Side-chain swaps in a minibinder against UPF0235 protein F2790_03570

An aspartate stood at the start of a helix, a negative charge beside an otherwise largely nonpolar strip. It marked the site on UPF0235 protein F2790_03570, from Actinomycetes, where a 77-residue minibinder was modelled. All structures and binding outcomes here were computed, and none was tested by experiment.

Target sequence: MPRTSLLTTNPESLGTSPASAVRITVHVHPGSKSPGVGGSYDGQLIVRVRERAVDGSATDAVTASLATAFSVTQRSVVCIRGAISRTKTFEIEGDDITLGAALAQLLQ

Starting binder: QKFEESDIDFSIFGRLVKSLREALKEGNPKKAKEILEVLFPFFRVMASFLSKEELKRIKKLLKPLVKEYKKLIKENQ

Predicted complex (target, then binder):
């Protein structure tokens, strides 16, 4: 695995990194007939996607689903770990309290 | 070591705790209440996935903050 992650390769193009980005770990259910975001598995938010989880299309689908679920832009949602794994870690840009409230509701 | 140092699981919990400490230091009961209203439901959901030891550590972390909050709202009445 390369140490230089493409997910964080452009901090200079964004100027200073936002202080309000938070990390959220998700558990992806690929090939789902019922796509959506919600529930928890082992402390991880469940994201169900129609795509298979072995390529970048599943990561893109999860990114889009998270952006919708947290009411943020897709640019605010970046996969930083697990691009080809069912366990993925995302950074989400936004207000801590707002993101926390959304996450608490979604984990139920 | 601290909760928020886990790479993947509890980043937002750690940031909310930091924000709560800041609101308490500033003497801002409205913001502290808002943060607690997110922290406790989040902790409740996560509690079913945590070990007994992890639960004790989180409770030990939160207890003095809740005590400071109660003191703050008492002083503002």
């Amino acid at each position: 695995m390369p140490r230089t992650s493409l997910l964080t390769t452009n901090p200079e193009s964004l100027g200073t990194s936002p202080a309000s980005a938070v990390r959220i770990t998700v558990h992806v259910h690929p090939g789902s007939k019922s796509p959506g975001v919600g529930g928890s598995y082992d402390g991880q938010l469940i994201v169900r996607v129609r795509e298979r989880a072995v390529d970048g299309s599943a990561t893109d689908a999860v990114t889009a689903s998270l952006a919708t679920a947290f009411s943020v832009t897709q640019r605010s949602v970046v996969c930083i770990r697990g691009a080809i794994s069912r366990t993925k870690t995302f950074e989400i840009e936004g207000d801590d309290i707002t993101l926390g409230a959304a996450l608490a509701q979604l984990l139920q | 070591q601290k909760f928020e140092e886990s790479d993947i699981d509890f980043s937002i919990f750690g940031r909310l705790v930091k924000s709560l400490r800041e609101a308490l230091k500033e003497g801002n009961p409205k913001k502290a209440k808002e943060i607690l209203e997110v922290l406790f439901p989040f902790f409740r959901v996560m509690a079913s996935f945590l070990s007994k030891e992890e639960l004790k550590r989180i409770k030990k972390l939160l207890k003095p903050l809740v005590k400071e909050y109660k003191k703050l709202i008492k002083e503002n009445q």

The binder's first helix lay against that aspartate, target D96, and its second followed the target helix from I97 to Q108. The binder's N-terminal loop reached the target strand around T25. Each trial altered the parent sequence, meaning the best binder so far.

Trial 1. The swaps were R to F at position 15 and L to H at position 16. R15 had formed a salt bridge with target D96 and a hydrogen bond to the target backbone, while L16 lay against target D96 and I97. With these swaps, the binder was predicted to bind far less avidly. No reliable pose emerged, plausibly because a charge pair was lost and a nonpolar contact became polar.

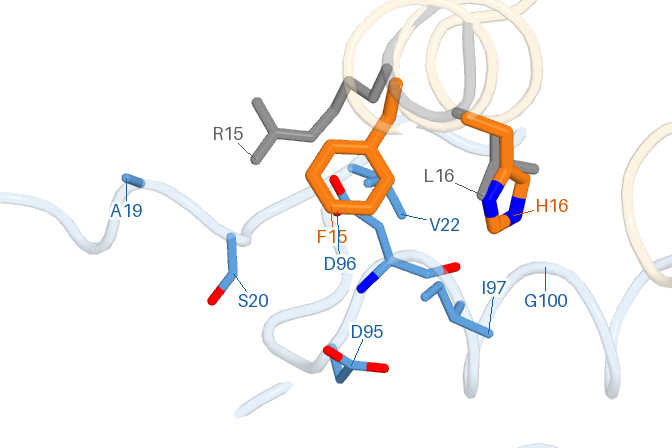
R to F at 15 and L to H at 16 are overlaid on the earlier pose near target D96 and I97, with old side chains gray, new ones orange and target residues blue. Only one of the repeated predictions is pictured each time, with dashes for its possible hydrogen bonds; the discussion ignores those that don't recur across predictions.

Trial 2. The swaps were L to A at position 16, S to R at 19, M to Q at 46 and F to L at 49. L16 had contacted target D96 and I97, S19 had grazed D96, and M46 and F49 had covered target G43. If these went ahead, the parent sequence was expected to remain much the better binder. The variant could not be placed with confidence, perhaps because both helices lost nonpolar surface.

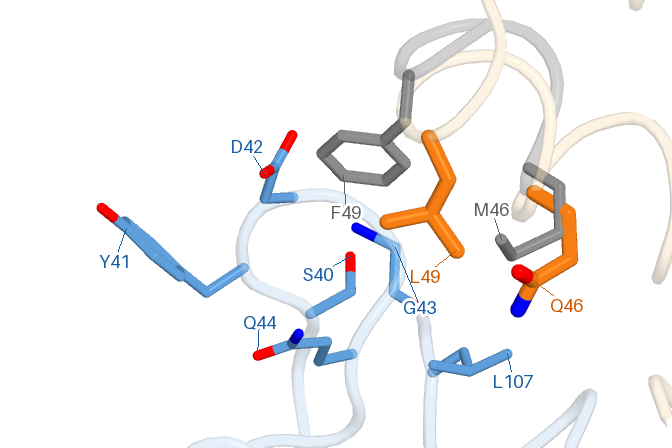
F to L at 49 and M to Q at 46 are overlaid near target D42 and G43.

Trial 3. The binder received D to N at position 9 and I to T at 12. D9 had brushed target T25, while I12 nestled among target V22, L99 and G100. Should the binder carry both, its computed affinity would fall sharply. No dependable pose remained. Threonine's hydroxyl may have suited that nonpolar patch poorly, although neither swap was tested alone.

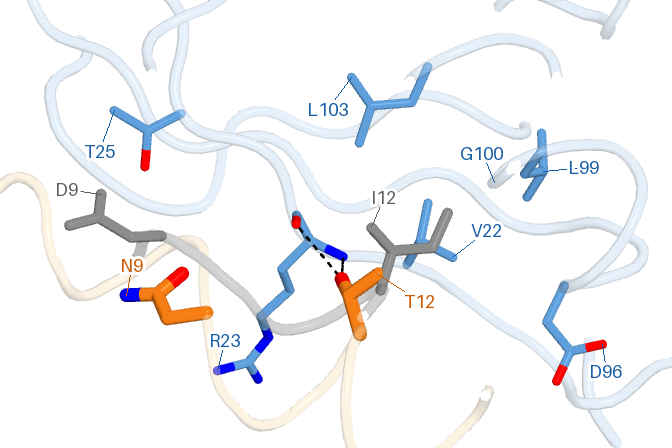
I to T at 12 and D to N at 9 appear with target V22, T25 and L99.

Trial 4. Next came D to Q at position 7 and M to N at 46. D7 had formed a salt bridge with target R81, and M46 had rested on target G43. With this pair, predicted binding was far weaker. The binder found no convincing placement, and either the lost charge or the shorter, polar residue at 46 could have been responsible.

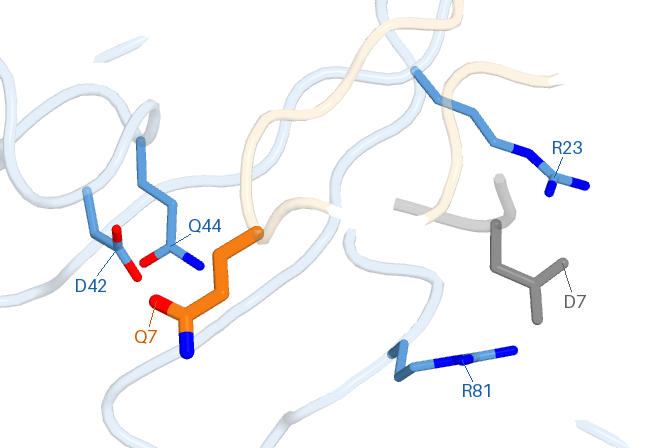
D to Q at 7 is overlaid near target Q44 and R81.

Trial 5. The swaps were L to E at position 16, I to L at 35, F to V at 42 and F to N at 49. On the target, L16 had touched D96 and I97, I35 had met I97, F42 had covered L103 and L107, and F49 had met D42 and G43. If these were made, the parent sequence was predicted to bind far better. The pose became uncertain. Glutamate beside target D96 and the loss of both rings were plausible causes.

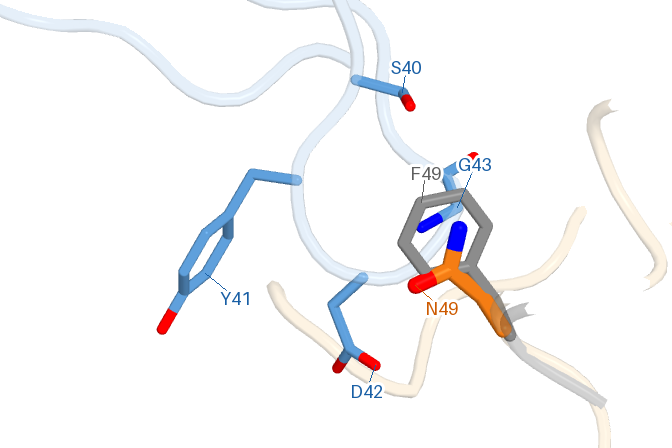
F to N at 49 is overlaid near target D42 and G43.

Trial 6. The binder took E to A at position 34 and V to W at 38. E34 had skimmed target I97, and V38 had sat on target G100 and A101. Should it carry these swaps, its modelled affinity would drop steeply. No credible complex resulted. Such small target residues let helices approach closely, probably leaving little room for tryptophan.

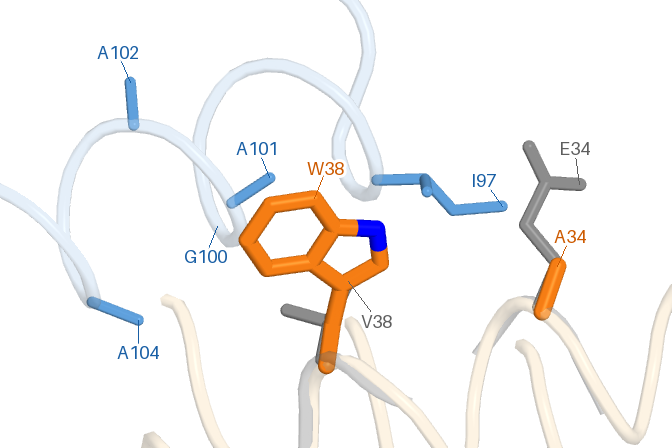
V to W at 38 and E to A at 34 are overlaid near target I97, G100 and A101.

Trial 7. The swaps were D to R at position 7 and I to Q at 8. D7 had paired with target R81, and I8 had leaned on target T25 and T89. With both, the binder was expected to bind about as before, and the parent sequence was retained. R7 formed a salt bridge with target D42 and Q8 met target G43, suggesting that the loop could exchange partners.

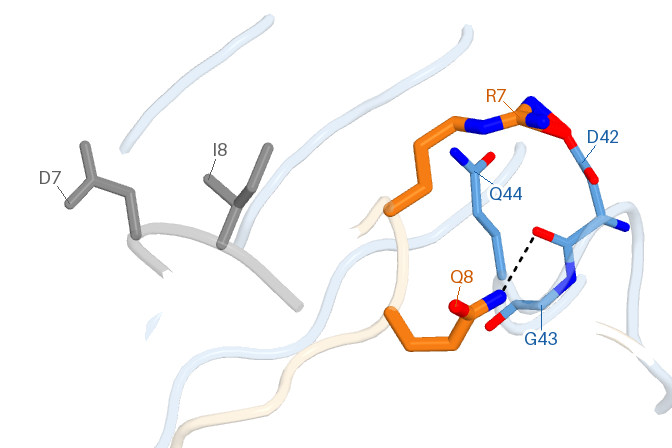
I to Q at 8 and D to R at 7 appear in the new pose beside target D42, G43 and Q44.

Trial 8. The swaps were L to I at position 16 and K to R at 31. L16 had lain against target D96 and I97, and K31 had only grazed the latter. If these went ahead, the parent sequence was predicted to be outperformed, so both were kept. Each position retained its partners, but the pose shifted, bringing binder V38 onto target I97 and binder I8 onto target G43. Isoleucine's different branching may have improved the fit.

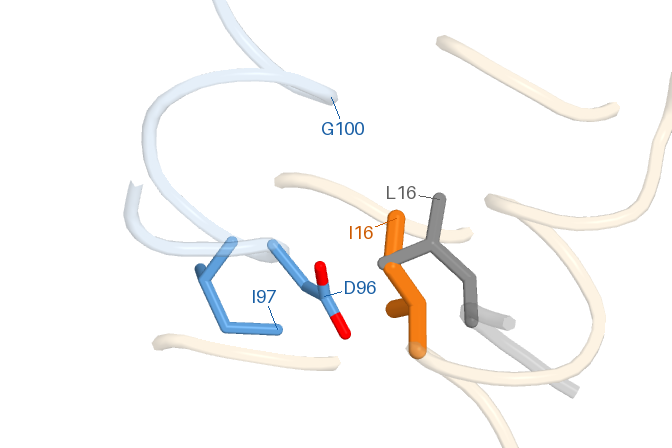
L to I at 16 appears with target D96, I97 and G100.

Trial 9. The binder received D to T at position 9, S to T at 51, L to V at 65 and V to I at 66. D9 had brushed target R23, and the others had no lasting target contact. Should the binder carry all four, its predicted affinity would fall. T9 skimmed target G43, and in the shifted pose binder I12 exchanged target L99 for L103. The contacts offered no clear explanation.

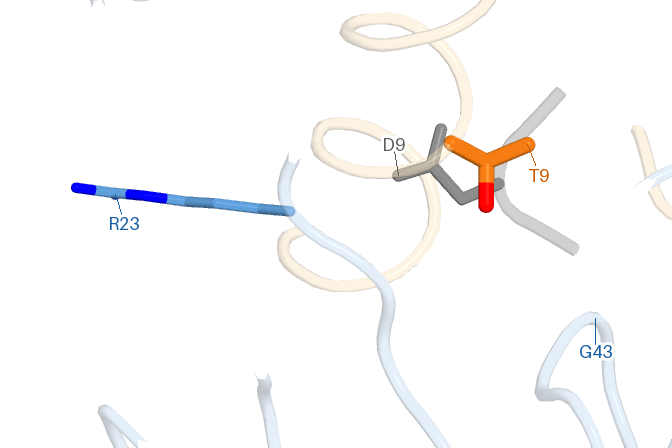
D to T at 9 appears with target R23 and G43.

Trial 10. The swaps were R to Q at position 15, R to L at 31, I to V at 35 and F to H at 49. R15 had bonded to target D96 and the backbone of A21. I35 and, faintly, R31 had touched target I97, while F49 lay on target G43. With these swaps, the binder was predicted to bind far less avidly. No trustworthy pose survived, with the lost salt bridge one suspect among several.

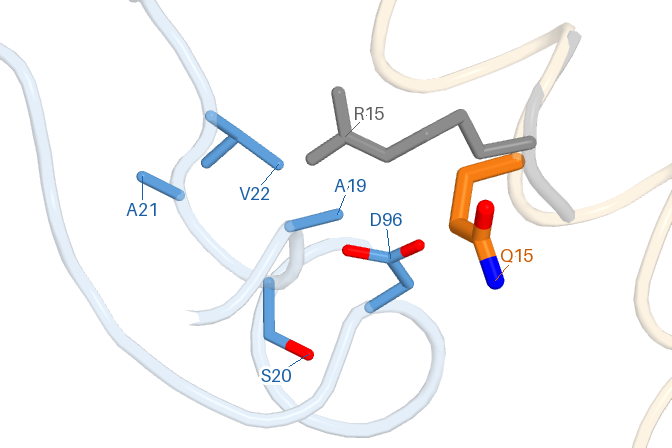
R to Q at 15 is overlaid near target A21 and D96.

Trial 11. Here R to Q at position 15 accompanied R to Q at 31, replacing the partner of target D96 and a glancing neighbor of target I97. If both were made, the parent sequence was expected to be much the stronger binder. Again the pose was unresolved. Since R31 scarcely reached the target, losing R15 was the likelier cause, consistent with trials 1 and 10.

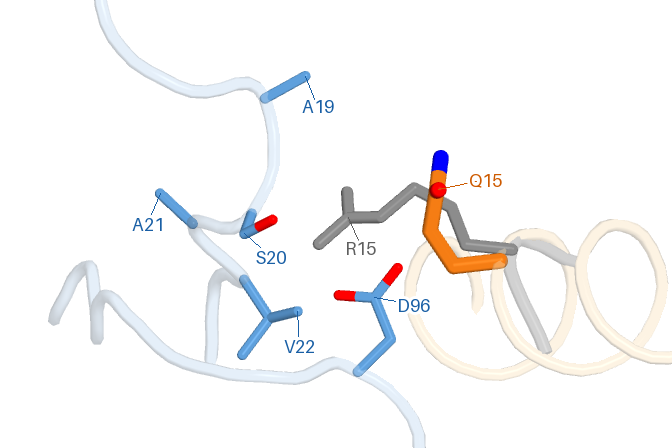
R to Q at 15 is overlaid beside target A21, V22 and D96.

Trial 12. The swaps were Q to S at position 1 and S to K at 19. The old residues had lightly touched target D42 and I97, respectively. Should the binder carry both, its computed affinity would rise, and they joined the parent sequence. S1 made no lasting contact, whereas K19 lay against target D96 and I97 in a shifted pose. Lysine's reach and positive charge probably suited this spot.

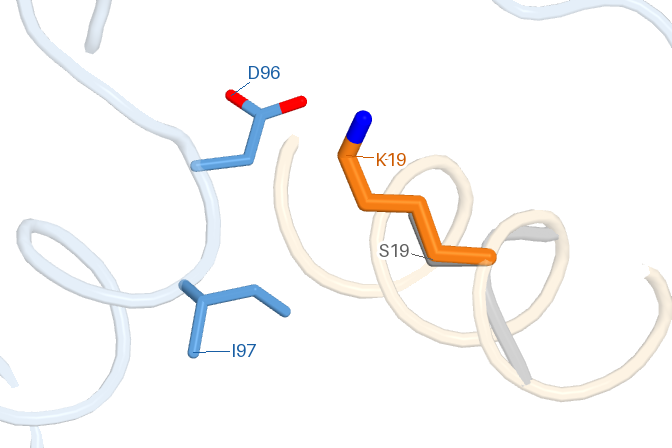
S to K at 19 appears in the new pose beside target D96 and I97.

Trial 13. The binder took F to M at position 42 and I to V at 73. F42 had rested on target L103 and A104, while I73 had no steady target partner. With these swaps, the binder was predicted to bind more avidly, and both were carried forward. M42 met target G100 and A104, binder V45 reached target Q108, and binder F49 gained target L107. V73 stayed clear, so flexible methionine may have let the helix settle.

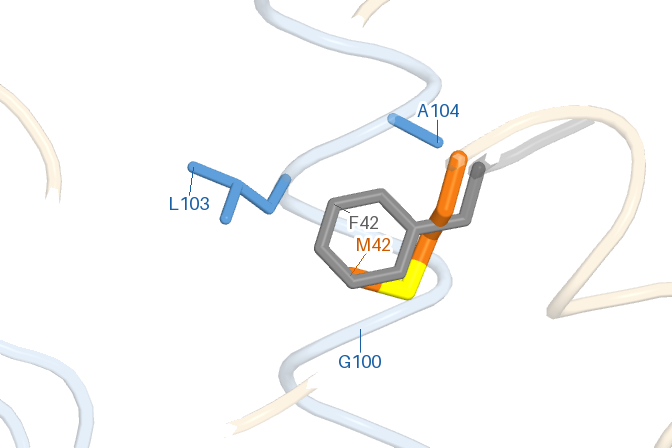
F to M at 42 appears with target G100, L103 and A104.

Trial 14. The swaps were D to E at position 7 and F to Y at 49. By now the backbone of D7 was hydrogen-bonded to target T25, and F49 touched target S40, G43 and L107. If these went ahead, the parent sequence was predicted to remain the better binder. E7 only grazed target T9, Y49 hydrogen-bonded to target T4, and binder D9 lost its backbone bond to target R23. The new contacts apparently did not repay the lost strand pairing.

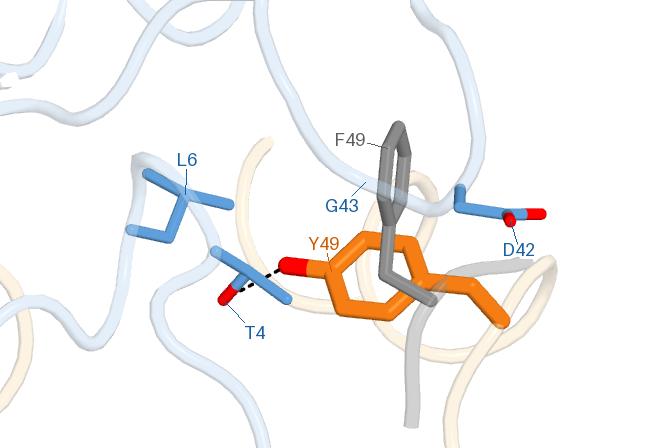
F to Y at 49 appears in the new pose with target T4, D42 and G43.

Trial 15. The swaps were D to T at position 9 and F to I at 40. D9 had paired backbone to backbone with target R23, while F40 lacked a steady target contact. Should the binder carry both, its predicted affinity would fall greatly. T9 made only glancing contacts, and both it and binder D7 lost their backbone pairing. That may explain the result, although I40, still off the interface, could have disturbed the binder's fold.

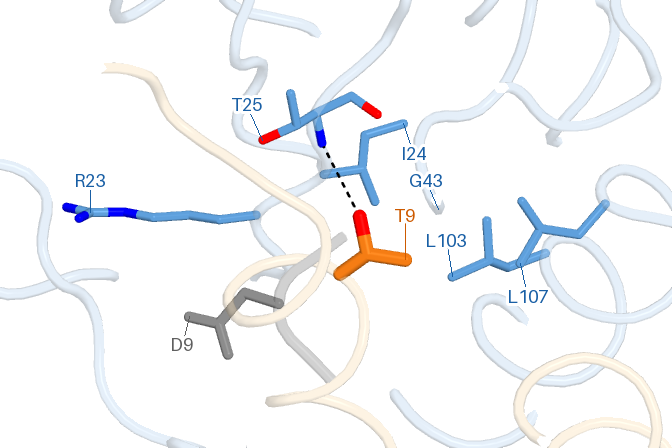
D to T at 9 appears with target R23, T25, G43 and L103.

Trial 16. The swaps were F to S at position 3, E to A at 5, S to A at 6 and F to E at 43. Only S6 had touched the target, faintly, at T25. With these swaps, the binder was predicted to bind more avidly, and all were kept. The pose shifted and A6 brushed target R23, but the others still made no lasting contact. The contacts did not explain the gain.

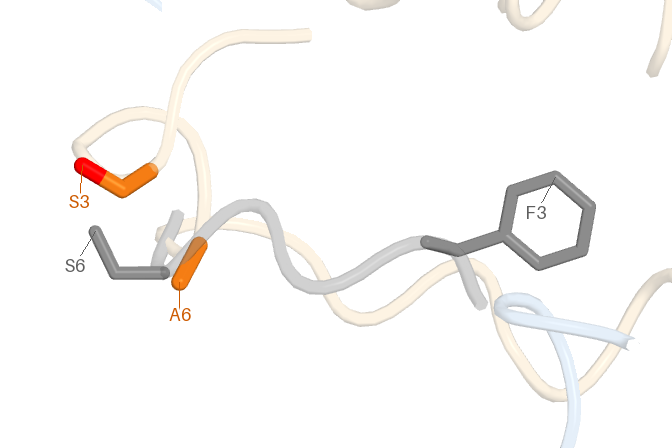
S to A at 6 and F to S at 3 appear in the new pose, with no target residue close enough to draw.

The best design combined the swaps of trials 8, 12, 13 and 16. It had a confidently modelled interface and was predicted to bind far better than the starting binder.

Final binder: SKSEAADIDFSIFGRIVKKLREALKEGNPKRAKEILEVLFPMERVMASFLSKEELKRIKKLLKPLVKEYKKLVKENQ

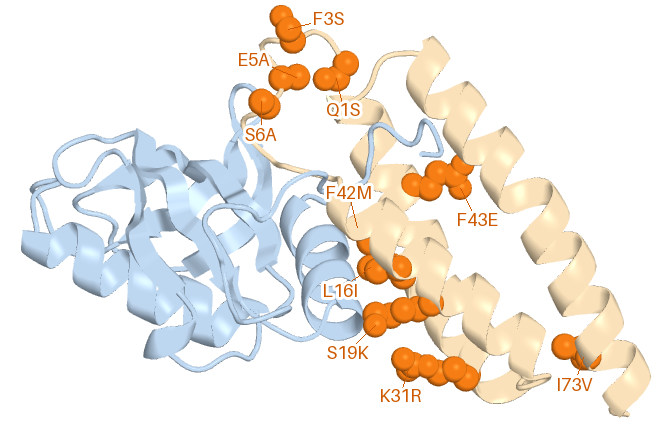
The final complex shows the target in pale blue and the binder in pale orange, with side chains that differ from the start as orange spheres.

The predictions favored a binder that surrounded target D96 and I97 with arginine at position 15, lysine at 19 and branched nonpolar residues at 12, 16 and 35. Along the target helix they favored compact valine at 38, flexible methionine at 42 and valine at 45, with phenylalanine at 49 spanning target G43 and L107. In the binder's loop, aspartates at 7 and 9 accompanied backbone pairing with target T25 and R23. Because swaps always came in groups, each preference remained an inference. The changes to avoid appeared to be removing the charge at 15, placing polar residues at 12 or 16, crowding position 38, and pulling the loop off the target strand.